The target was a sulfotransferase family protein from Tamilnaduibacter salinus.

Target sequence: MPDEELEKYGFISAHIGYDLAKSLSDNVFTVLRNPFDRVVSLYYYWRSVEGDRGGPVIAKESRNFEEFLEVKKAPVIVDIFNAQTWQLAHGHEGYTRKKLRGAYTEDQLLQKAKENLEQLSVVGVQDNLGLFLQRINQKFGWNVNEILESNRNKERPKIDDVPVRTKRKIYDLVYLDLELYFFAQKLADY

Starting binder sequence: MKPDFNGKDEKGNQKKFKVKVKVKKDGKEYNVEGILYVSKDEEMGFLNIINIDISITKEIYEKLVEKLVEAVKEGKIKGPDGYNFIDIEL

Predicted starting complex, target first:
């Protein structure tokens, strides 16, 4: 797909939230990730890349995944703590959360994200990318037949291999994202 | 070389149960399908939700998991083969 044509669309992704995407286009779309997989993927990605500050440093300085999940510093917490809910409501960055401090209860933030998802041209979920591609092609007149995932690490643990205590720590960071994911799943199936 | 997890919480130290749960709270009914993971000592659980008909809050999720772990301790949930069907009132 030519880069020029993609500039006509607002794709909500890891770096672009709802407010920015809507400022760029009326044709906004996204794919939500399973919150568990997203957090595990982020940790192993950060551990694998070079960096002298932020997430990569913190991931490498953590003794293990459980210690990483306990970090409360801004580069980690803003990319993990209910980050997809913030992203779909407005944006997940630290300055956005600081600007909007106190503006929402958790229920109100989740509701805003759900309302914004309903306004998007196309919504997909990680566990049914085939349906997402079908709808993108129908809505935009594209002919995309596959999605290549970047930053994939096949050596990361599967959910069965994650201890219960660690599973619980992840849930404590992504409980709104989980509600949003199931909402998006139902939305995408229709 | 860093370990991924604390050593005593590694693979093989948890039980796995397939569950279909009907949950009732304050006049609402939630139908939840998932995989319940329980620590070997049966002190901690995690429900990996596969399908749910109505969104579940963190508060209700935590209470549900506590009840499911109790059901495992009481022998009402057994595994690993087959689905366990259980009614929970919160």
């Amino acid at each position: 797909m030519p880069d020029e044509e993609l500039e006509k669309y607002g794709f909500i992704s890891a770096h672009i939230g709802y407010d920015l995407a809507k400022s760029l286009s009326d044709n906004v779309f996204t794919v939500l990730r399973n919150p568990f997989d997203r957090v595990v993927s982020l940790y192993y990605y950060w551990r694998s890349v070079e960096g002298d500050r932020g997430g990569p440093v913190i991931a490498k300085e953590s003794r293990n995944f459980e210690e990483f999940l306990e970090v409360k510093k801004a580069p980690v917490i803003v990319d993990i703590f209910n980050a997809q809910t913030w992203q779909l409501a407005h944006g997940h960055e630290g300055y956005t959360r600081k600007k909007l401090r106190g503006a929402y209860t958790e229920d109100q933030l989740l509701q805003k994200a759900k309302e914004n998802l309903e306004q998007l041209s196309v919504v997909g979920v990680q566990d049914n990318l085939g349906l997402f591609l079908q709808r993108i092609n129908q809505k935009f007149g594209w002919n995309v037949n596959e999605i290549l995932e970047s930053n994939r690490n096949k050596e990361r643990p599967k959910i069965d291999d994650v201890p219960v205590r660690t599973k619980r720590k992840i849930y404590d960071l992504v409980y709104l994202d989980l509600e949003l994911y199931f909402f998006a799943q139902k939305l995408a199936d229709y | 070389m860093k370990p991924d997890f604390n050593g005593k919480d590694e693979k093989g130290n948890q039980k796995k149960f397939k569950v279909k749960v009907k949950v009732k709270k304050d006049g609402k009914e939630y139908n939840v399908e998932g995989i319940l993971y329980v620590s070997k000592d049966e002190e901690m659980g995690f429900l990996n939700i596969i399908n749910i008909d109505i969104s579940i809050t963190k508060e209700i999720y935590e209470k549900l998991v506590e009840k499911l772990v109790e059901a495992v301790k009481e022998g009402k949930i057994k595994g690993p083969d087959g689905y366990n069907f259980i009614d929970i009132e919160l």

All structures and binding effects described here were computed predictions, not measurements.

The first step was I50Y+Y61L. Binder I50, on strand 3, grazed target F182, and Y61, on helix 1, rested against target Y171. The predicted consequence was much worse binding, so the starting design stayed the baseline. The binder took a different pose, with Y50 against target H15 and L61 against target F11 and L24. Losing the tyrosine pairing may have unseated the helix, though this step did not separate the replacements.

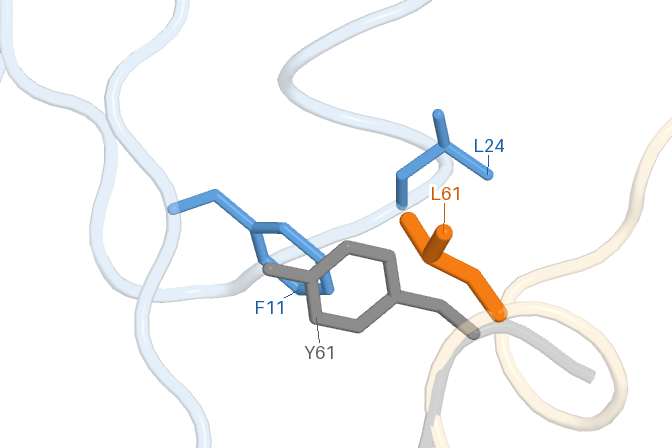
Y61L near target F11 and L24, with the old binder laid onto the new pose (old side chain gray, new one orange, target residues blue). These views use one predicted model apiece and draw its polar contacts as dashes; the text goes by what most predictions agree on, which may be fewer bonds.

G7S changed a binder loop glycine that had no lasting target contact. With it, the binder was predicted to be on par with the baseline, and it was not kept. S7 met target P163 and binder F46 reached target Y171, but these contacts apparently added little.

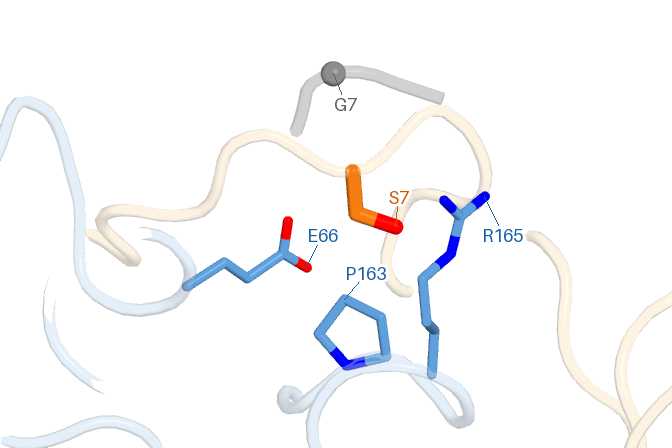
G7S with target E66, P163 and R165.

In D9V+Y37M, binder loop residue D9 had formed a salt bridge with target R165, while Y37, on strand 2, had hydrogen-bonded to target D160 and lain against K167. The variant looked like a worse binder in the prediction and was dropped. The pose shifted, bringing V9 among target Y43, Y44, F65, P157 and V162, and M37 kept its neighbors without the hydrogen bond. Either lost polar interaction could have helped position the binder.

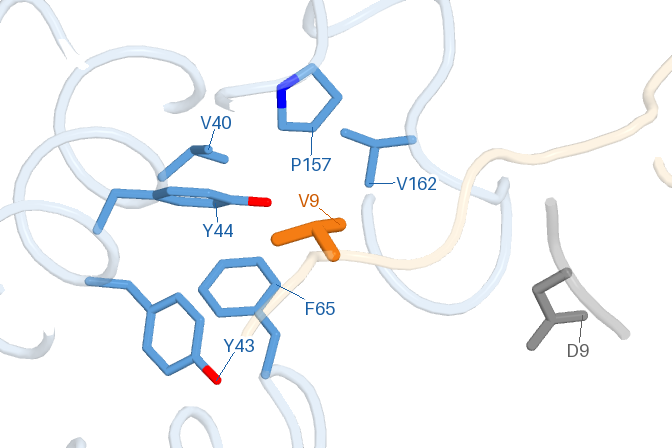
D9V with target Y43, Y44, F65, P157 and V162.

D4R+T57V altered two binder loop residues. D4 had bonded to target Y44, R47 and the F65 backbone, while T57 had brushed target Y171 and E179. Introducing the pair brought a decline in predicted binding, and the baseline stood. R4 lost the Y44 hydrogen bond, and V57 only grazed target D107. Turning the salt bridge with R47 into a meeting of positive charges was a plausible cause.

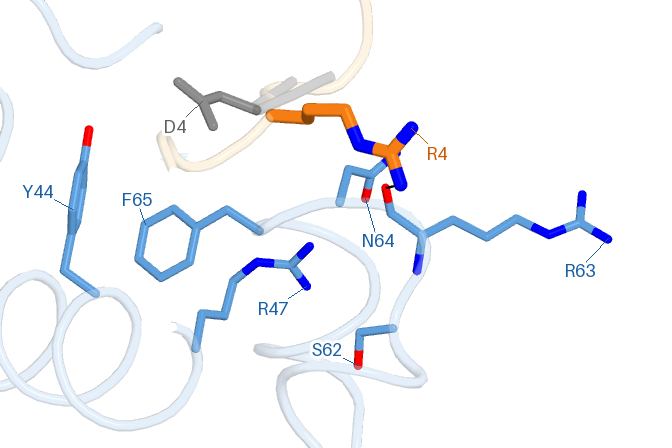
D4R with target Y44, R47, N64 and F65.

S39T replaced a binder loop serine at the edge of target V164. Predicted binding held, and the serine was retained. T39 sat more fully against V164, presumably through its extra methyl group, while a hydrogen bond was gained at target K186 and lost at K167.

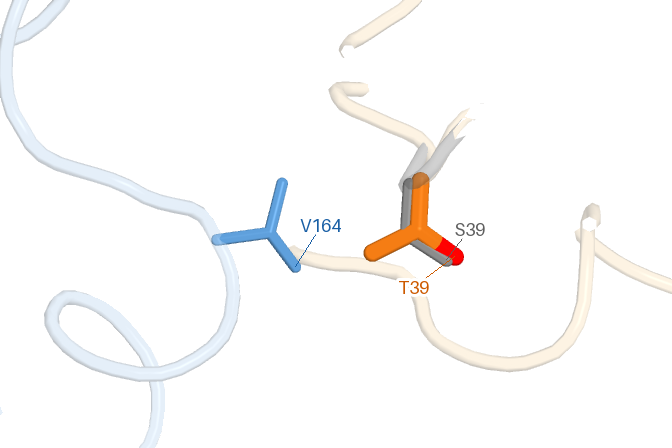
S39T beside target V164.

F5S removed a ring on a binder loop that had nestled among target F65, P157, V162, P163 and T166. The resulting binder was expected to match the baseline, which stayed unchanged. S5 made no persistent contact, and binder D4 lost its backbone bond to target F65. The phenylalanine seemed dispensable despite its broad contact.

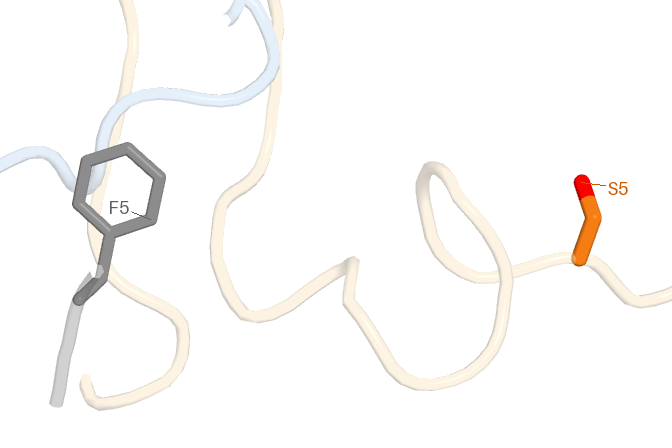
F5S, with no target residue close enough to be drawn.

K58W changed a lysine on binder helix 1 that had lain along target Y171 and Y175 and paired with D172. The modelled variant looked like a poorer binder and was set aside. W58 leaned on target Y175 and L176, with backbone bonds to Y171 and E179 but no salt bridge. Binder M44 and G45 both lost hold of target R168, suggesting that the bulky ring disturbed the wider interface.

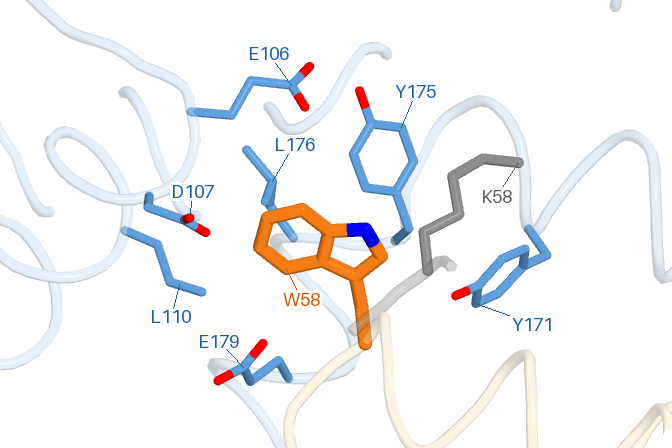
K58W with target Y171, Y175, L176 and E179.

Y61A trimmed the binder tyrosine that faced target Y171. It produced a large fall in predicted binding and was discarded. The binder again changed pose, with A61 beside target F11 and L24. This replacement came alone, which pointed to the Y61 side chain as an anchor for the original pose.

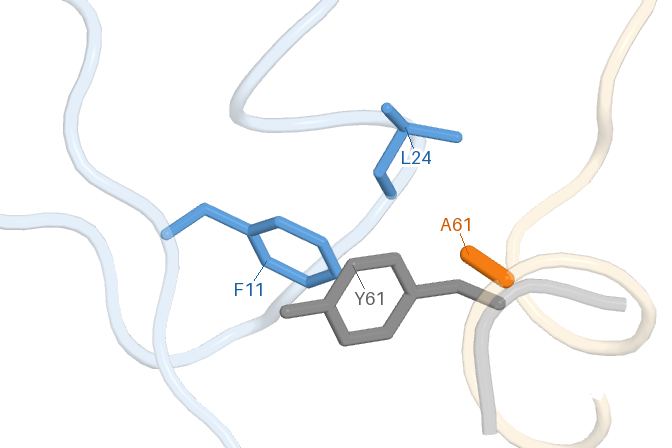
Y61A near target F11 and L24, with the old binder laid onto the new pose.

Q14V+I56A fell in binder loops. Q14 had hydrogen-bonded to target K167 and the backbone of D160, V162 and V164, while I56 had skimmed target E179. Computed binding stayed about level, and neither replacement was kept. V14 retained only the contact with V164, A56 still skimmed E179, and binder K58 lost its salt bridge to target D172. Those polar links may have mattered little, or a new contact between binder Y61 and target L178 may have compensated.

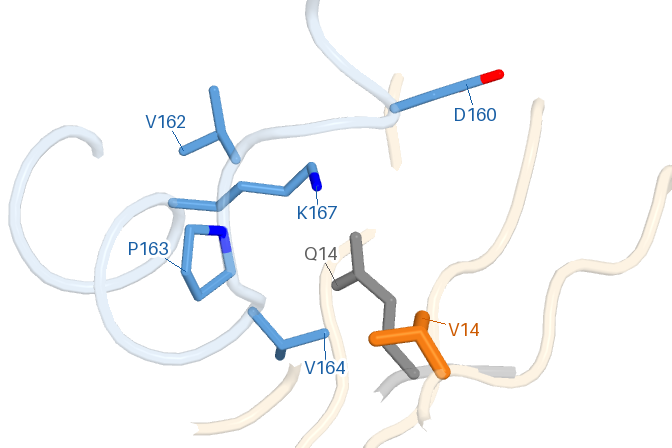
Q14V with target D160, V162, V164 and K167.

I50L+K58R revisited the binder isoleucine near target F182 and the lysine beside target Y171, D172 and Y175. With both in place, the binder was predicted to be better, and it became the baseline. L50 lightly touched target F182 and Q185, while R58 kept the salt bridge and tyrosine contacts. Binder P3, I56 and Y61 gained contacts with target Y44, E179 and L178, respectively. Arginine's flat, charged tip plausibly suited an acid flanked by aromatic rings, but neither replacement was tested alone.

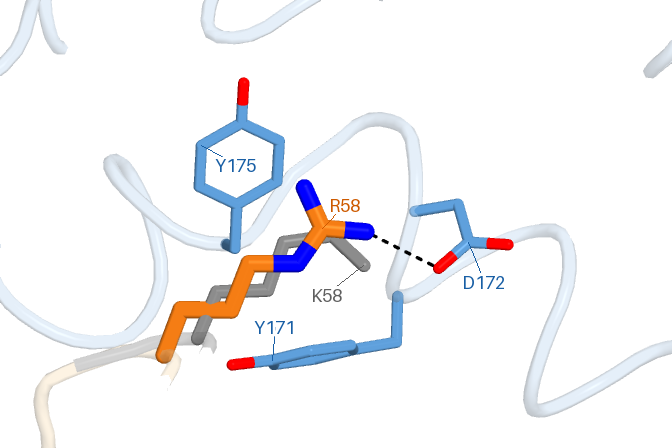
K58R with target Y171, D172 and Y175.

In F46V+I56R, binder F46, on strand 3, had pressed against target F36, K167 and R168, and I56 against target E179. The variant looked weaker than the new baseline in the prediction and was not adopted. V46 kept those neighbors and added target V164, while R56 paired with target D107. However, the backbone of binder G45 lost its hydrogen bond to target R168, and binder R58 left target Y171. Either replacement could have loosened the fit.

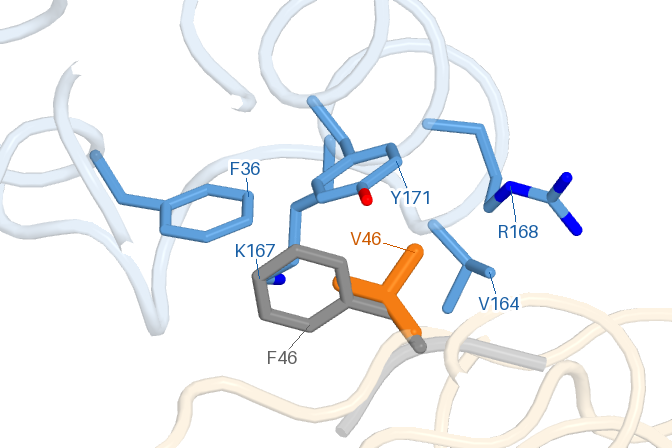
F46V with target F36, V164, K167, R168 and Y171.

D53V+V65I changed a binder loop aspartate and a helix 1 valine that had only glancing contact with target K186 and R168, respectively. Introducing them gave a steep decline in predicted binding, leaving the baseline in place. In a different pose, V53 lay against target F29 and I147, and I65 had no stable partner. A hydrophobic residue in place of the loop's charge may have favored another patch.

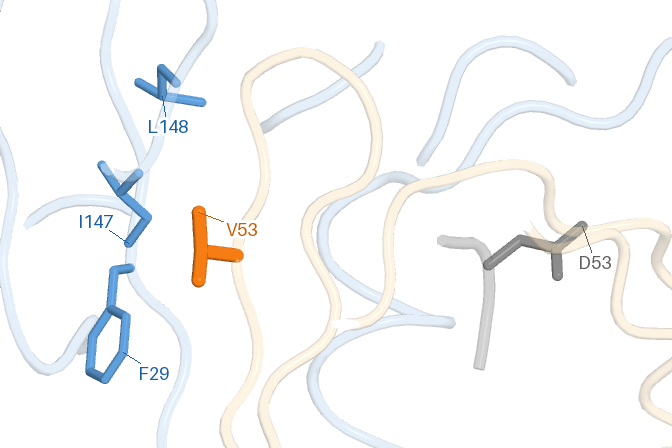
D53V near target F29, I147 and L148, with the old binder laid onto the new pose.

F46Q+Y61D replaced the binder rings that met target F36, K167 and R168 from strand 3 and target Y171 and L178 from helix 1. Predicted binding worsened greatly, and the pair was dropped. The binder could not be placed reliably, so no new contacts could be read. The result fitted the earlier losses of Y61 and left the effect of Q46 unresolved.

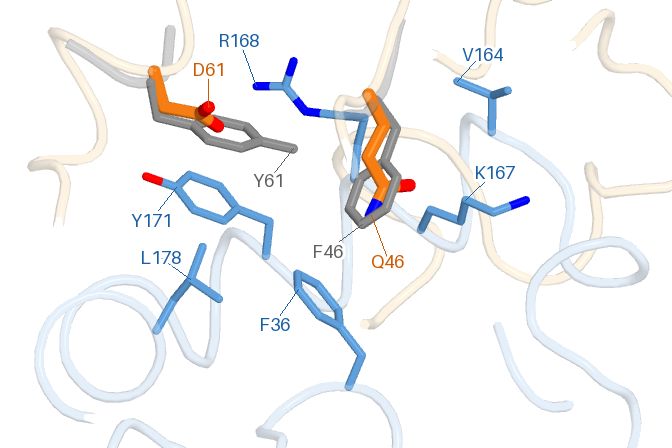
F46Q+Y61D laid onto the earlier pose, with target F36, K167, R168, Y171 and L178.

P3D changed a binder loop proline resting on target Y43 and Y44. This binder was expected to be poorer than the baseline and was not kept. D3 merely brushed target N64, and binder M1 moved against target Y44, E155 and R156. Binder G45 and F46 also lost contact with target R168. Proline's rigid, nonpolar ring probably suited the tyrosines better than a charge did.

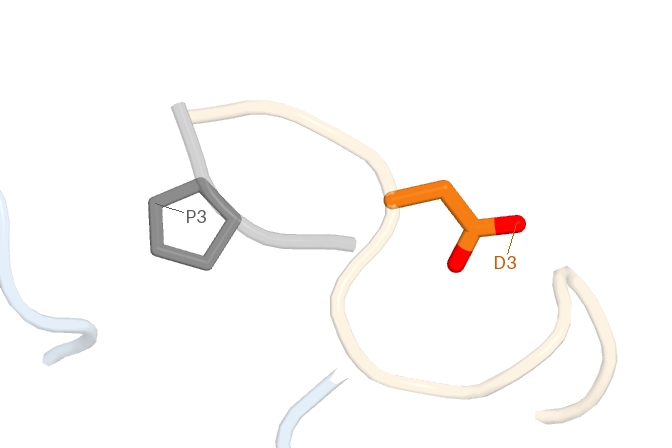
P3D, with no target residue near enough to be drawn.

F46Y added a hydroxyl to the binder ring lying against target F36, K167 and R168. The variant looked like a better binder in the prediction and became the baseline. Y46 touched the same residues, so the contacts did not explain the gain, although a polar-tipped ring may have suited the partly charged surroundings.

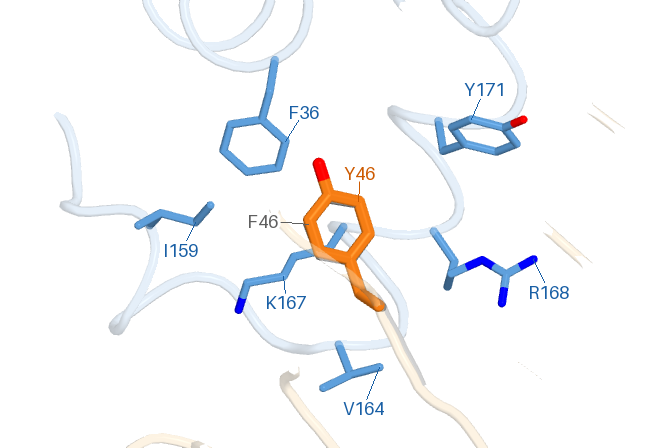
F46Y with target F36, I159, V164, K167, R168 and Y171.

In F5L+G45D, binder F5 had touched target F65, E66, P163 and T166, and G45, on strand 3, had bonded to target R168 through its backbone. Introducing the pair lowered predicted binding, and it was not carried forward. L5 moved to target Y44, D45 traded the backbone bond for a salt bridge with R168, and binder Y61 left target L178. Since position 5 had tolerated serine, G45D was the likelier cause, though it was not isolated.

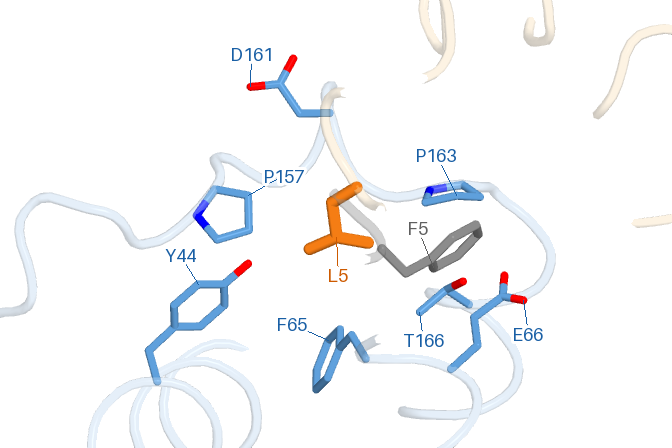
F5L with target Y44, F65, E66, P163 and T166.

The best design overall carried F46Y+I50L+K58R. It was predicted to bind better than the start, with a confidently modelled interface.

Final binder sequence: MKPDFNGKDEKGNQKKFKVKVKVKKDGKEYNVEGILYVSKDEEMGYLNILNIDISITREIYEKLVEKLVEAVKEGKIKGPDGYNFIDIEL

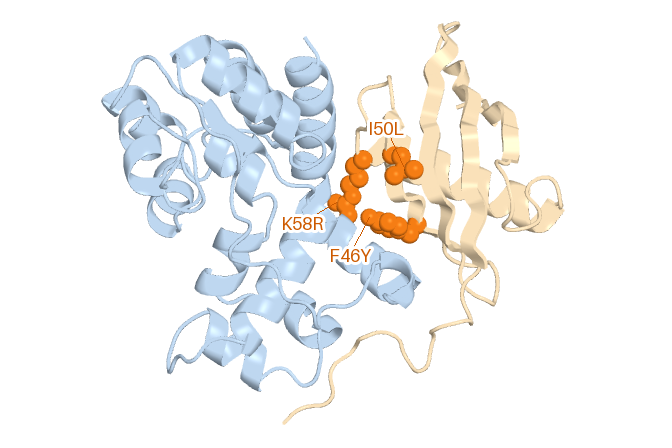
The final complex, with the target pale blue, the binder pale orange, and the F46Y, I50L and K58R side chains as orange spheres.

The predictions favored a binder anchored by tyrosine at position 61, against target Y171 and L178. At binder position 46 they preferred tyrosine to phenylalanine, against target F36, K167 and R168. They also favored arginine at 58, beside target Y171, D172 and Y175, in combination with leucine at 50. Binder P3 appeared worth keeping, as did D4, D9, Y37 and G45 on the weaker evidence of paired replacements, whereas positions 5, 7, 14 and 39 each tolerated a change. The predictions argued against removing the ring at 61 or placing tryptophan at 58. More tentatively, they disfavored a positive charge beside target R47, a hydrophobic residue at binder position 53, and loss of the backbone bond from binder G45 to target R168.